The target was a DUF4250 domain-containing protein from the Terrabacteria group.

Target sequence: MDKDTLLKMDSYMALSIVNMKLRDEFSSLEDFARYYNIEIKEIQHKLSEIGYEYDCRTNRFISMI

Starting antibody Fv, with heavy (HC) and light (LC) chains each numbered sequentially: VH: EVQLVQSGAEVKKPGSSVKVSCKASGGDFDDFFWSWVRQAPGQGLEWMGGIFPGFDVTNYAQKFQGRVTITADESTSTAYMELSSLRSEDTAVYYCARTVVEDSSEGFDLYSWGQGTLVTVSS VL: NFMLTQPHSVSESPGKTVTISCTRSSGSTDLRPLYWYQQRPGSAPTTVIYRNNKRPSGVPDRFSGSIDSSSNSASLTISGLKTEDEADYYCQSIDDRDLDIVFGGGTKLTVL

Here is the predicted structure of the unmutated complex.
Amino acid sequence: MDKDTLLKMDSYMALSIVNMKLRDEFSSLEDFARYYNIEIKEIQHKLSEIGYEYDCRTNRFISMI
Amino acid sequence: EVQLVQSGAEVKKPGSSVKVSCKASGGDFDDFFWSWVRQAPGQGLEWMGGIFPGFDVTNYAQKFQGRVTITADESTSTAYMELSSLRSEDTAVYYCARTVVEDSSEGFDLYSWGQGTLVTVSS
Amino acid sequence: NFMLTQPHSVSESPGKTVTISCTRSSGSTDLRPLYWYQQRPGSAPTTVIYRNNKRPSGVPDRFSGSIDSSSNSASLTISGLKTEDEADYYCQSIDDRDLDIVFGGGTKLTVL
């Protein structure tokens, strides 16, 4: 798997994958990004386009309504 | 065009398990989220769970947690769903499907469904 | 987990317009993303609307989808009804809190 696949896919699909990985395997967005060699800002930008932002308290992206 | 071909109908006894296969043709098997959806006779669609092989993620509906196992074999482009401890109310048609669409869709329907597999559970 | 509620059945005459509702029963007011499927007897479902209001290639433009956030509901509208539109229709969304895919209960459309 490479970062281009995640960044090019449907944003709601990417949201689901990222949140499942944060739930199951990674304790932070930083750990996730380091493992997949993705800049945090790239992930944040992609998901902000559908209104989701990272919440460090719950370790997941949440809707900002 | 992606085609999803499922294994044939099965008749099972209560307490046993069933494993249904879904073979995909064309494209990268790893790049899609594959779902399993069942439909009991005269009833609605019920999501059971899914897998995204390229990211090694699997998710299950709460109702089926502990009884369903979803796996993928990348070498054969085949997804599997196994349901254990079968009961008569598990009698249903079981579908595999791709359930998400890319933002940049060209109007191509990425929500492709298999033909369905009837599983009958009877004593 | 949230539920998506649809009317059990709707009916209308050929040439007329029908609207099928899909309402989230509890929780967040965000129904997005929202999908609609058509299922004829003995067949697998097929997508008629994806990503709230978009049509796949081959789906006639008389099918349209909309979301009303104020009422926490979505609608599938079929204008110029044809007898071939007689089918079951399901809405579907994703619960990002539980990471679940959720289907509505389905609506049987009869074209009289």

Every structure and binding outcome here came from computation, and none was measured.

Variant 1 combined HC E102Y with LC P33N/D96A/R97D. HC E102 had grazed target D10, LC P33 had rested against target Y12, LC D96 had hydrogen-bonded to target Y52, and LC R97 had sat near target R60. The variant came out ahead in the prediction and became the parent sequence.

HC Y102 lay against target T5, K8 and M9, while LC N33 kept the contact with target Y12 and added a hydrogen bond to target D10. LC A96 formed a backbone hydrogen bond with target S16, which LC D97 only brushed. Added aromatic packing and relief of the repulsion between arginines may both have helped, though no replacement was isolated.

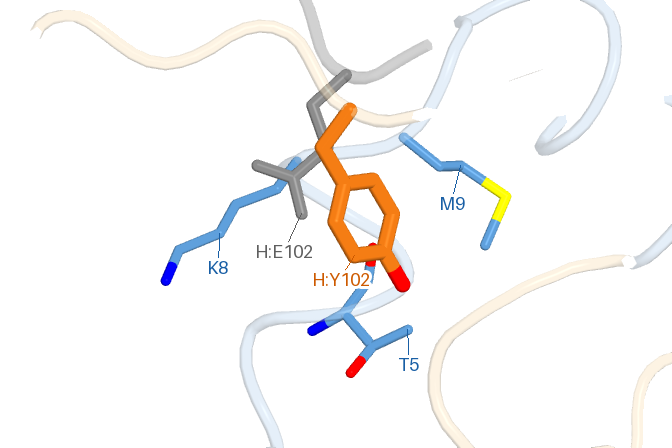
HC E102Y beside target T5, K8 and M9 (blue), with the old side chain (gray) laid onto the pose of the new one (orange). The close-ups each come from a single predicted structure, whose polar contacts are dashed; the description keeps to bonds found in a majority of the models.

Variant 2 carried LC N33Y/I94Q. LC N33 had engaged target D10 and Y12, and LC I94 had skimmed target D10 and S16. The pair underperformed in silico and was dropped. LC Y33 still hydrogen-bonded to target D10 but lost the packing with target Y12, and LC Q94 made only faint contacts. HC D31 also lost its hydrogen bonds to target D2 and T5, suggesting that the changes had shifted the wider interface.

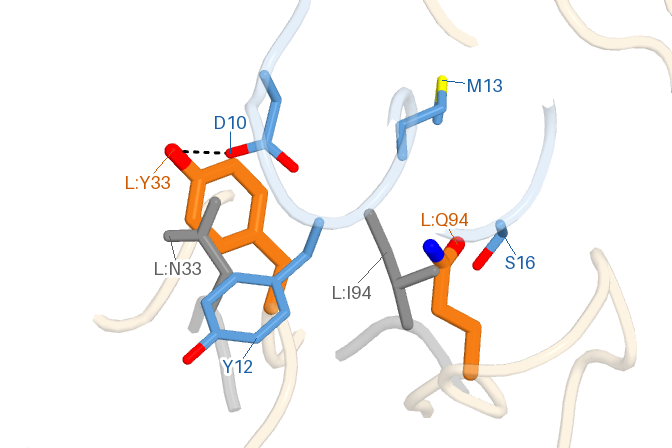
LC N33Y/I94Q with target D10, Y12, M13 and S16.

Variant 3 joined HC D31T/Y102F to LC L31Y/R32Q. HC D31 had hydrogen-bonded to target D2 and T5, and HC Y102 had covered target T5, K8 and M9. LC L31 had leaned on target Y12 and Y52, while LC R32 had just reached target Y12. The calculation disfavored this set. HC T31 lacked those hydrogen bonds, HC F102 packed only against target K8, and LC Y31 gained a backbone hydrogen bond with target Y12 but lost target Y52. Thinner contact with the target's N-terminal region was a plausible cause.

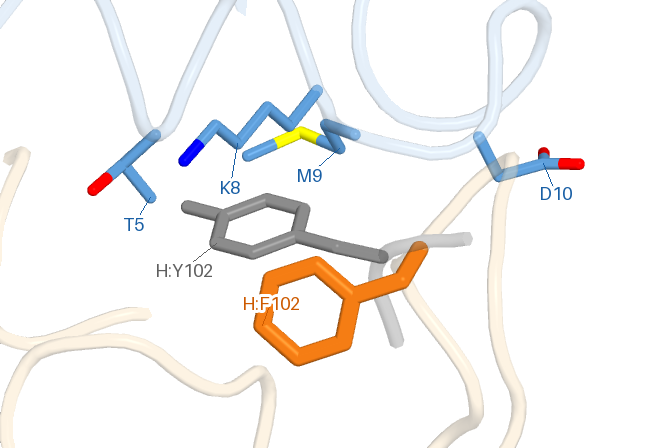
HC Y102F with target T5, K8, M9 and D10.

In variant 4, HC D30S/F55L accompanied LC A96L. HC D30 had touched target M1, and HC F55 in CDR-H2 had nestled among target M1, L6, M9, I17 and Y36. Backbone hydrogen bonds had linked HC F55 to target K21 and LC A96 to target S16. The result was a predicted loss. HC S30 made no steady contact, and HC L55 retained only target M1, I17 and K21. LC L96 traded its hydrogen bond for packing against target Y12 and L15, apparently too little to compensate.

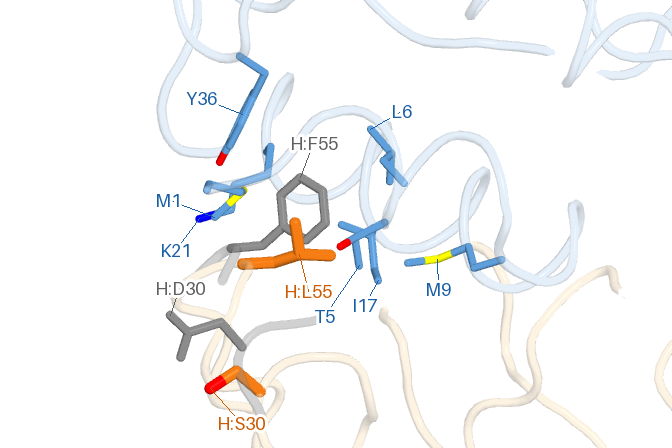
HC D30S/F55L with target M1, L6, M9, I17, K21 and Y36.

Variant 5 paired HC F55L with LC I94L/A96L, replacing the ring on the target's hydrophobic patch, an isoleucine that grazed target D10 and S16, and the alanine bonded to target S16. It was predicted to bind more weakly than the parent sequence. LC L94 settled against target M13 and S16, and LC L96 against target Y12 and L15, but HC L55 kept only target M1 and I17. HC D30 and D31 lost contacts too, so heavy-chain losses may have outweighed the new light-chain packing.

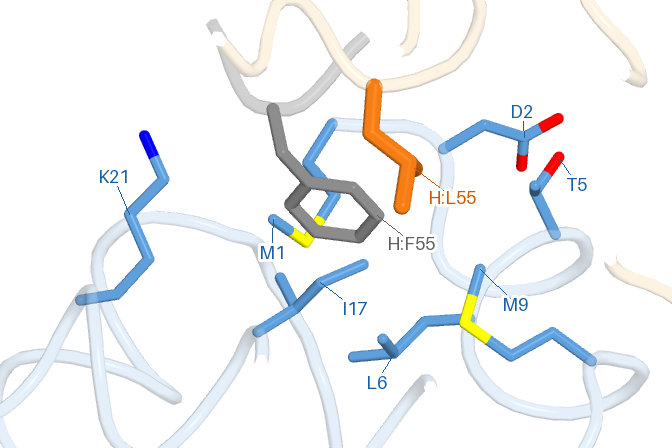
HC F55L with target M1, L6, M9, I17 and K21.

Variant 6 combined HC F55L with LC T29S/N33S. HC F55 had covered the same patch, LC T29 had made no steady contact, and LC N33 had engaged target D10 and Y12. This variant came out behind in the prediction. HC L55 packed only against target M1, and LC S33 kept target Y12 but lost the hydrogen bond to target D10, perhaps because serine is shorter. New backbone hydrogen bonds elsewhere did not appear to offset this.

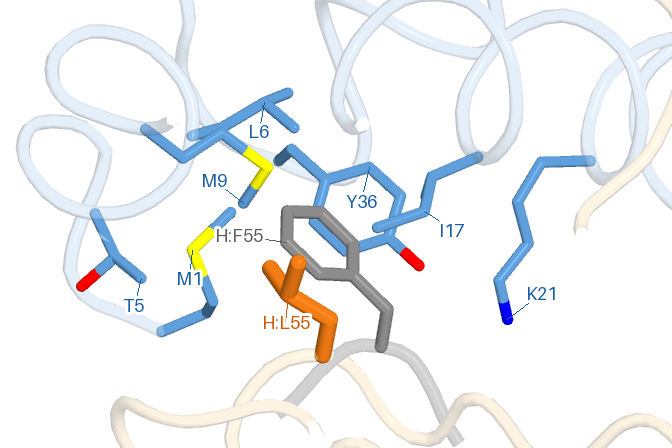
HC F55L among target M1, L6, M9, I17 and Y36.

Variant 7 introduced HC D56Y/Y102P and LC A96P. HC D56 had brushed target K21, HC Y102 had lain across target T5, K8 and M9, and LC A96 had bonded to target S16. A predicted loss left the parent sequence in place. HC Y56 remained peripheral and HC P102 had no steady contact, while LC P96 met target L15 and Y52 and formed a backbone hydrogen bond with target N19. Removing the aromatic packing of CDR-H3 probably contributed to the loss.

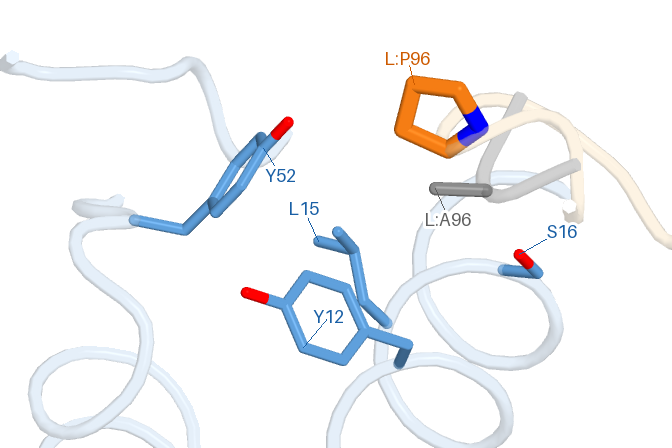
LC A96P with target Y12, L15, S16 and Y52.

Variant 8 carried HC F55S/D56E, changing the ring on the target's hydrophobic patch and its neighbor, which had lightly touched target K21. It fell far behind in the prediction. No reliable pose emerged, so new contacts could not be assigned. A small polar serine would be expected to cover that patch poorly, though its effect was not separated from that of HC D56E.

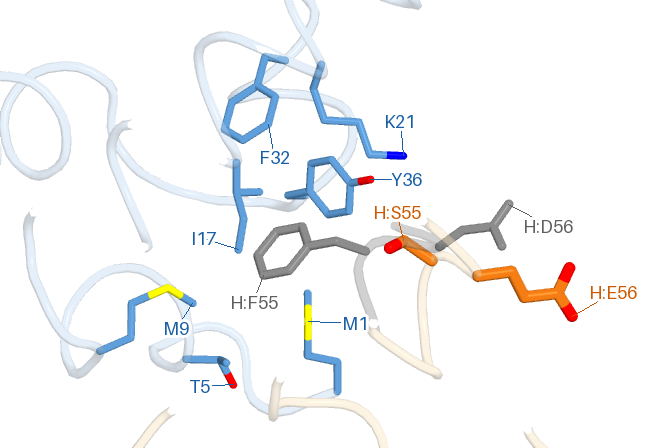
HC F55S/D56E laid onto the earlier pose, with target M1, M9, I17, K21, F32 and Y36.

Variant 9 joined HC G54E/F55Y to LC R51N. HC G54 had skimmed target M1 and Y36 beside the patch covered by HC F55, and LC R51 had grazed target D10. The calculation strongly disfavored the variant and could not place it with confidence. Extra bulk, charge and a hydroxyl near a nonpolar surface might have been responsible, but there were no contacts to confirm this.

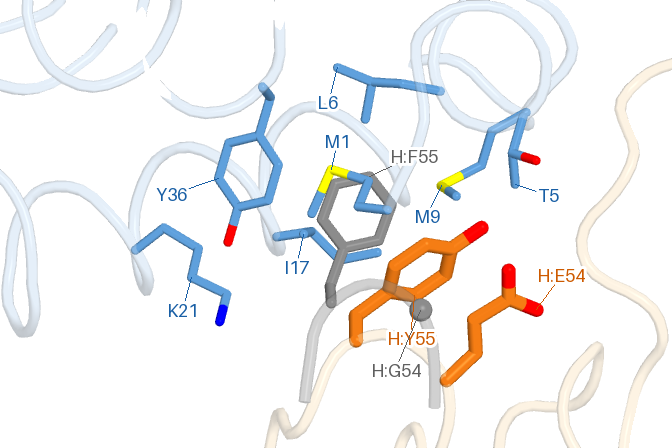
HC G54E/F55Y with target M1, L6, M9, I17 and Y36.

Variant 10 carried LC R32N/N52F. LC R32 had only brushed target Y12, and LC N52 had no steady partner. It outperformed the parent sequence in silico and replaced it. LC N32 still only brushed target Y12 and LC F52 made no steady contact, so direct contacts did not explain the gain. The effect may have been indirect: LC D30 now packed against and hydrogen-bonded to target Y12, and HC L110 reached target D10, although HC D30 and V100 lost contacts.

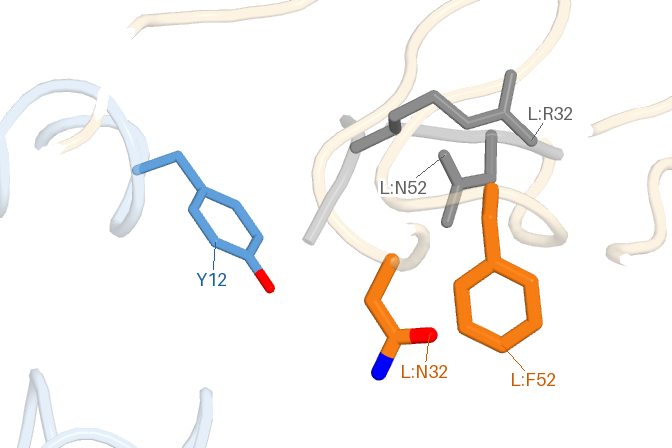
LC R32N/N52F with target Y12.

Variant 11 combined HC F55L with LC T29S/I94L. In this parent sequence, HC F55 had contacted target M1, L6, I17 and Y36, with a backbone hydrogen bond to target K21. LC T29 had no steady contact, and LC I94 had rested on target Y12 and M13. The variant was predicted to bind more tightly and was carried forward.

HC L55 lay against target M1, T5 and M9, LC L94 met target M13 and S16, and LC S29 stayed unengaged. LC R51 gained a salt bridge with target D10, and HC Y102 gained packing against target K8. Each of these replacements had appeared in a disfavored variant, so their value probably depended on context, such as having LC R32N/N52F or retaining both LC N33 and A96.

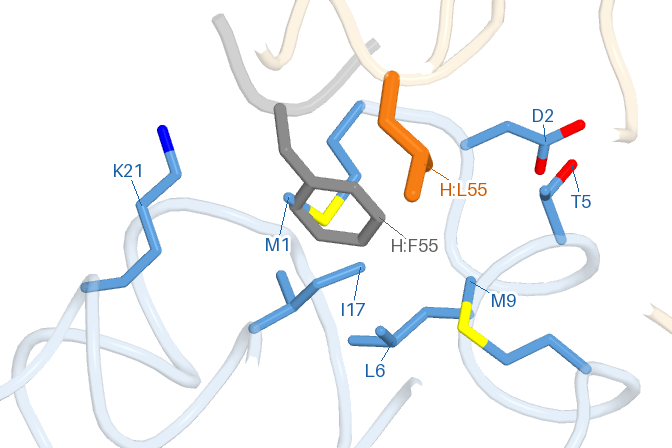
HC F55L with target M1, T5, L6, M9 and I17.

Variant 12 introduced HC W34Y/D103E/G107P and LC D98T. HC W34 and G107 had no steady target contact, HC D103 had sat near the like-charged target D10, and LC D98 had formed a salt bridge with target R23. The predicted loss was large. HC E103 pressed its negative charge against target D10, and LC T98 exchanged the salt bridge for a backbone hydrogen bond with target S16. Poorer charge pairing was a likely factor, and HC Y34 and P107, still off the target, may have disturbed the antibody's own structure.

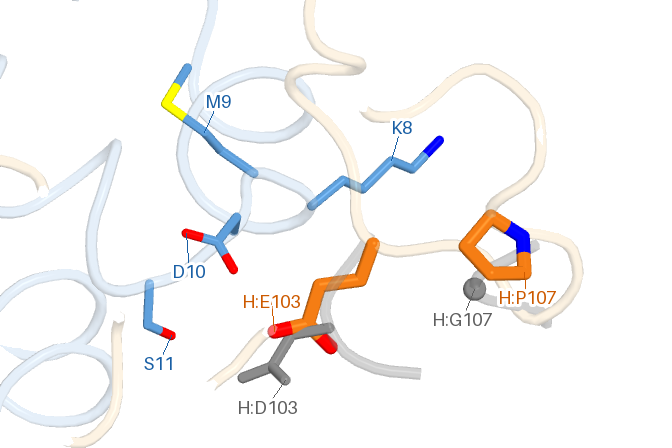
HC D103E/G107P with target K8, M9, D10 and S11.

Variant 13 carried HC D103K/L110V. HC D103 had been close to target D10, while HC L110 no longer had a steady contact. The prediction was essentially unchanged, and the parent sequence was kept. HC K103 merely grazed target K8 and formed no salt bridge, and HC V110 stayed off the target. The proximity of the two aspartates had perhaps cost little.

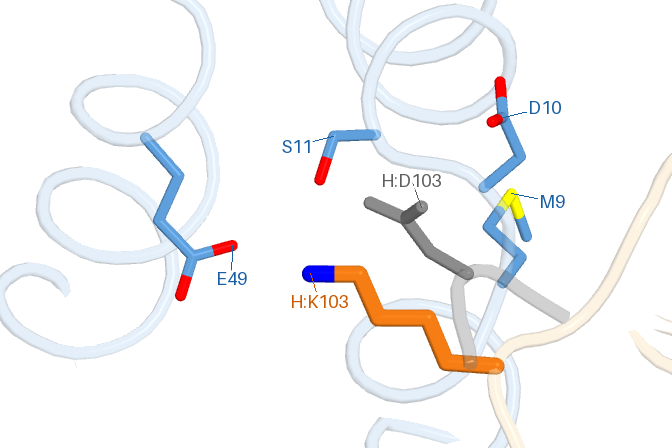
HC D103K with target M9, D10, S11 and E49.

Variant 14 paired HC D103K with LC L99A/I101F. HC D103 had neighbored target D10, LC L99 in CDR-L3 had spanned target M13, I17 and M20, and LC I101 had no steady contact. The combination underperformed in silico. HC K103 had no stable partner, and LC A99 only skimmed target S16 and M20. LC F101 reached target M13, but apparently could not make up for the leucine's coverage of that hydrophobic helix face.

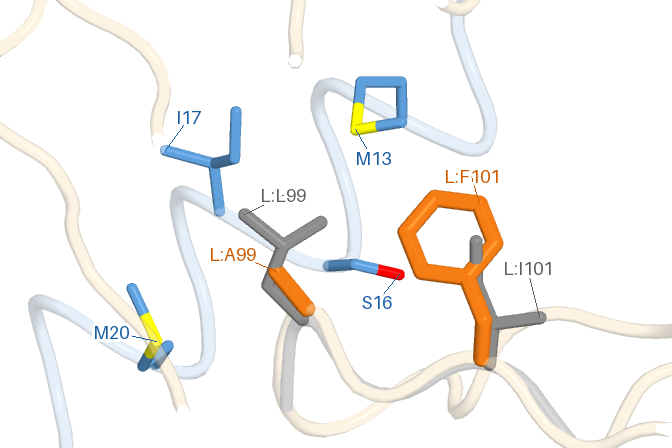
LC L99A/I101F with target M13, S16, I17 and M20.

Variant 15 joined HC F32Y to LC L99A/I101F. Of the old residues, only LC L99 had steadily touched the target, at M13, I17 and M20. The variant came out behind in the prediction. Neither HC Y32 nor LC F101 engaged the target, and LC A99 again made only faint contacts. The repeated loss pointed toward the shortened side chain, although LC L99A was never separated from LC I101F.

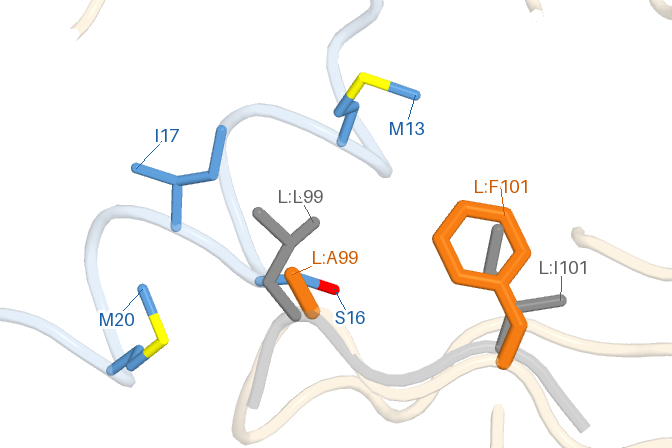
LC L99A/I101F beside target M13, S16, I17 and M20.

Variant 16 combined HC D31S/F52V with LC R51K/D95F. HC D31 had grazed target T5, and HC F52 had rested on target T5 and M9. LC R51 had paired with target D10 while leaning on target Y12, and LC D95 had made a backbone hydrogen bond with target S16. The calculation disfavored the set. LC K51 kept the salt bridge but lost target Y12, and LC F95 kept the backbone bond. HC S31 had no steady contact and HC V52 only brushed target I17, so reduced packing seemed the likeliest cause.

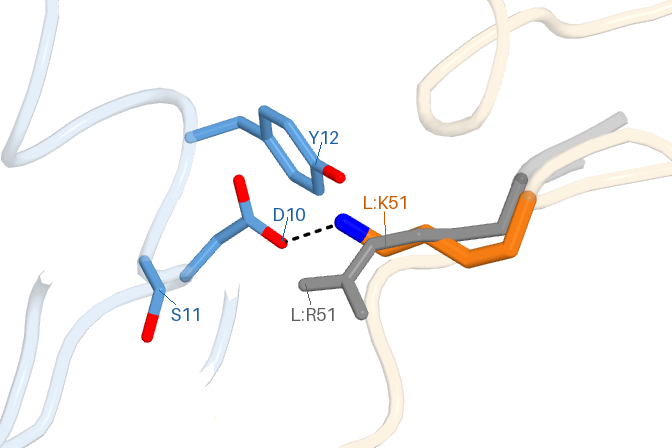
LC R51K with target D10, S11 and Y12.

The best design overall was variant 11, carrying HC F55L/E102Y and LC T29S/R32N/P33N/N52F/I94L/D96A/R97D. It came out far ahead of the starting antibody in the prediction, with a confidently modelled interface.

Final sequence: VH: EVQLVQSGAEVKKPGSSVKVSCKASGGDFDDFFWSWVRQAPGQGLEWMGGIFPGLDVTNYAQKFQGRVTITADESTSTAYMELSSLRSEDTAVYYCARTVVYDSSEGFDLYSWGQGTLVTVSS VL: NFMLTQPHSVSESPGKTVTISCTRSSGSSDLNNLYWYQQRPGSAPTTVIYRFNKRPSGVPDRFSGSIDSSSNSASLTISGLKTEDEADYYCQSLDADDLDIVFGGGTKLTVL

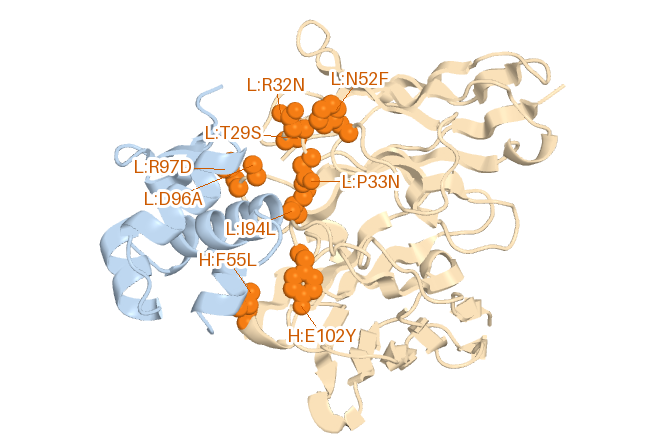
The final complex, with the target pale blue, the binder pale orange and side chains differing from the start as orange spheres.

The predictions favored hydrophobic coverage of two target surfaces. HC F52, L55 and Y102 covered target M1, T5, K8 and M9, while HC F33 and LC L94 and L99 covered the helix bearing target M13, I17 and M20. HC position 55 suited phenylalanine or, in one context, leucine. Around this core, the favored design paired LC R51 with target D10, LC D97 with target R60 and LC D98 with target R23. It also kept LC N33 against target Y12 and a small alanine at LC position 96, where CDR-L3 made backbone hydrogen bonds with target S16 and N19.

The calculation disfavored combinations that made HC positions 54 or 55 polar, shrank HC F52 or LC L99, replaced HC Y102, LC N33 or LC A96, or pushed an acid against target D10 while giving up the salt bridge to target R23. Because replacements always came in groups, these preferences for individual positions remained inferences.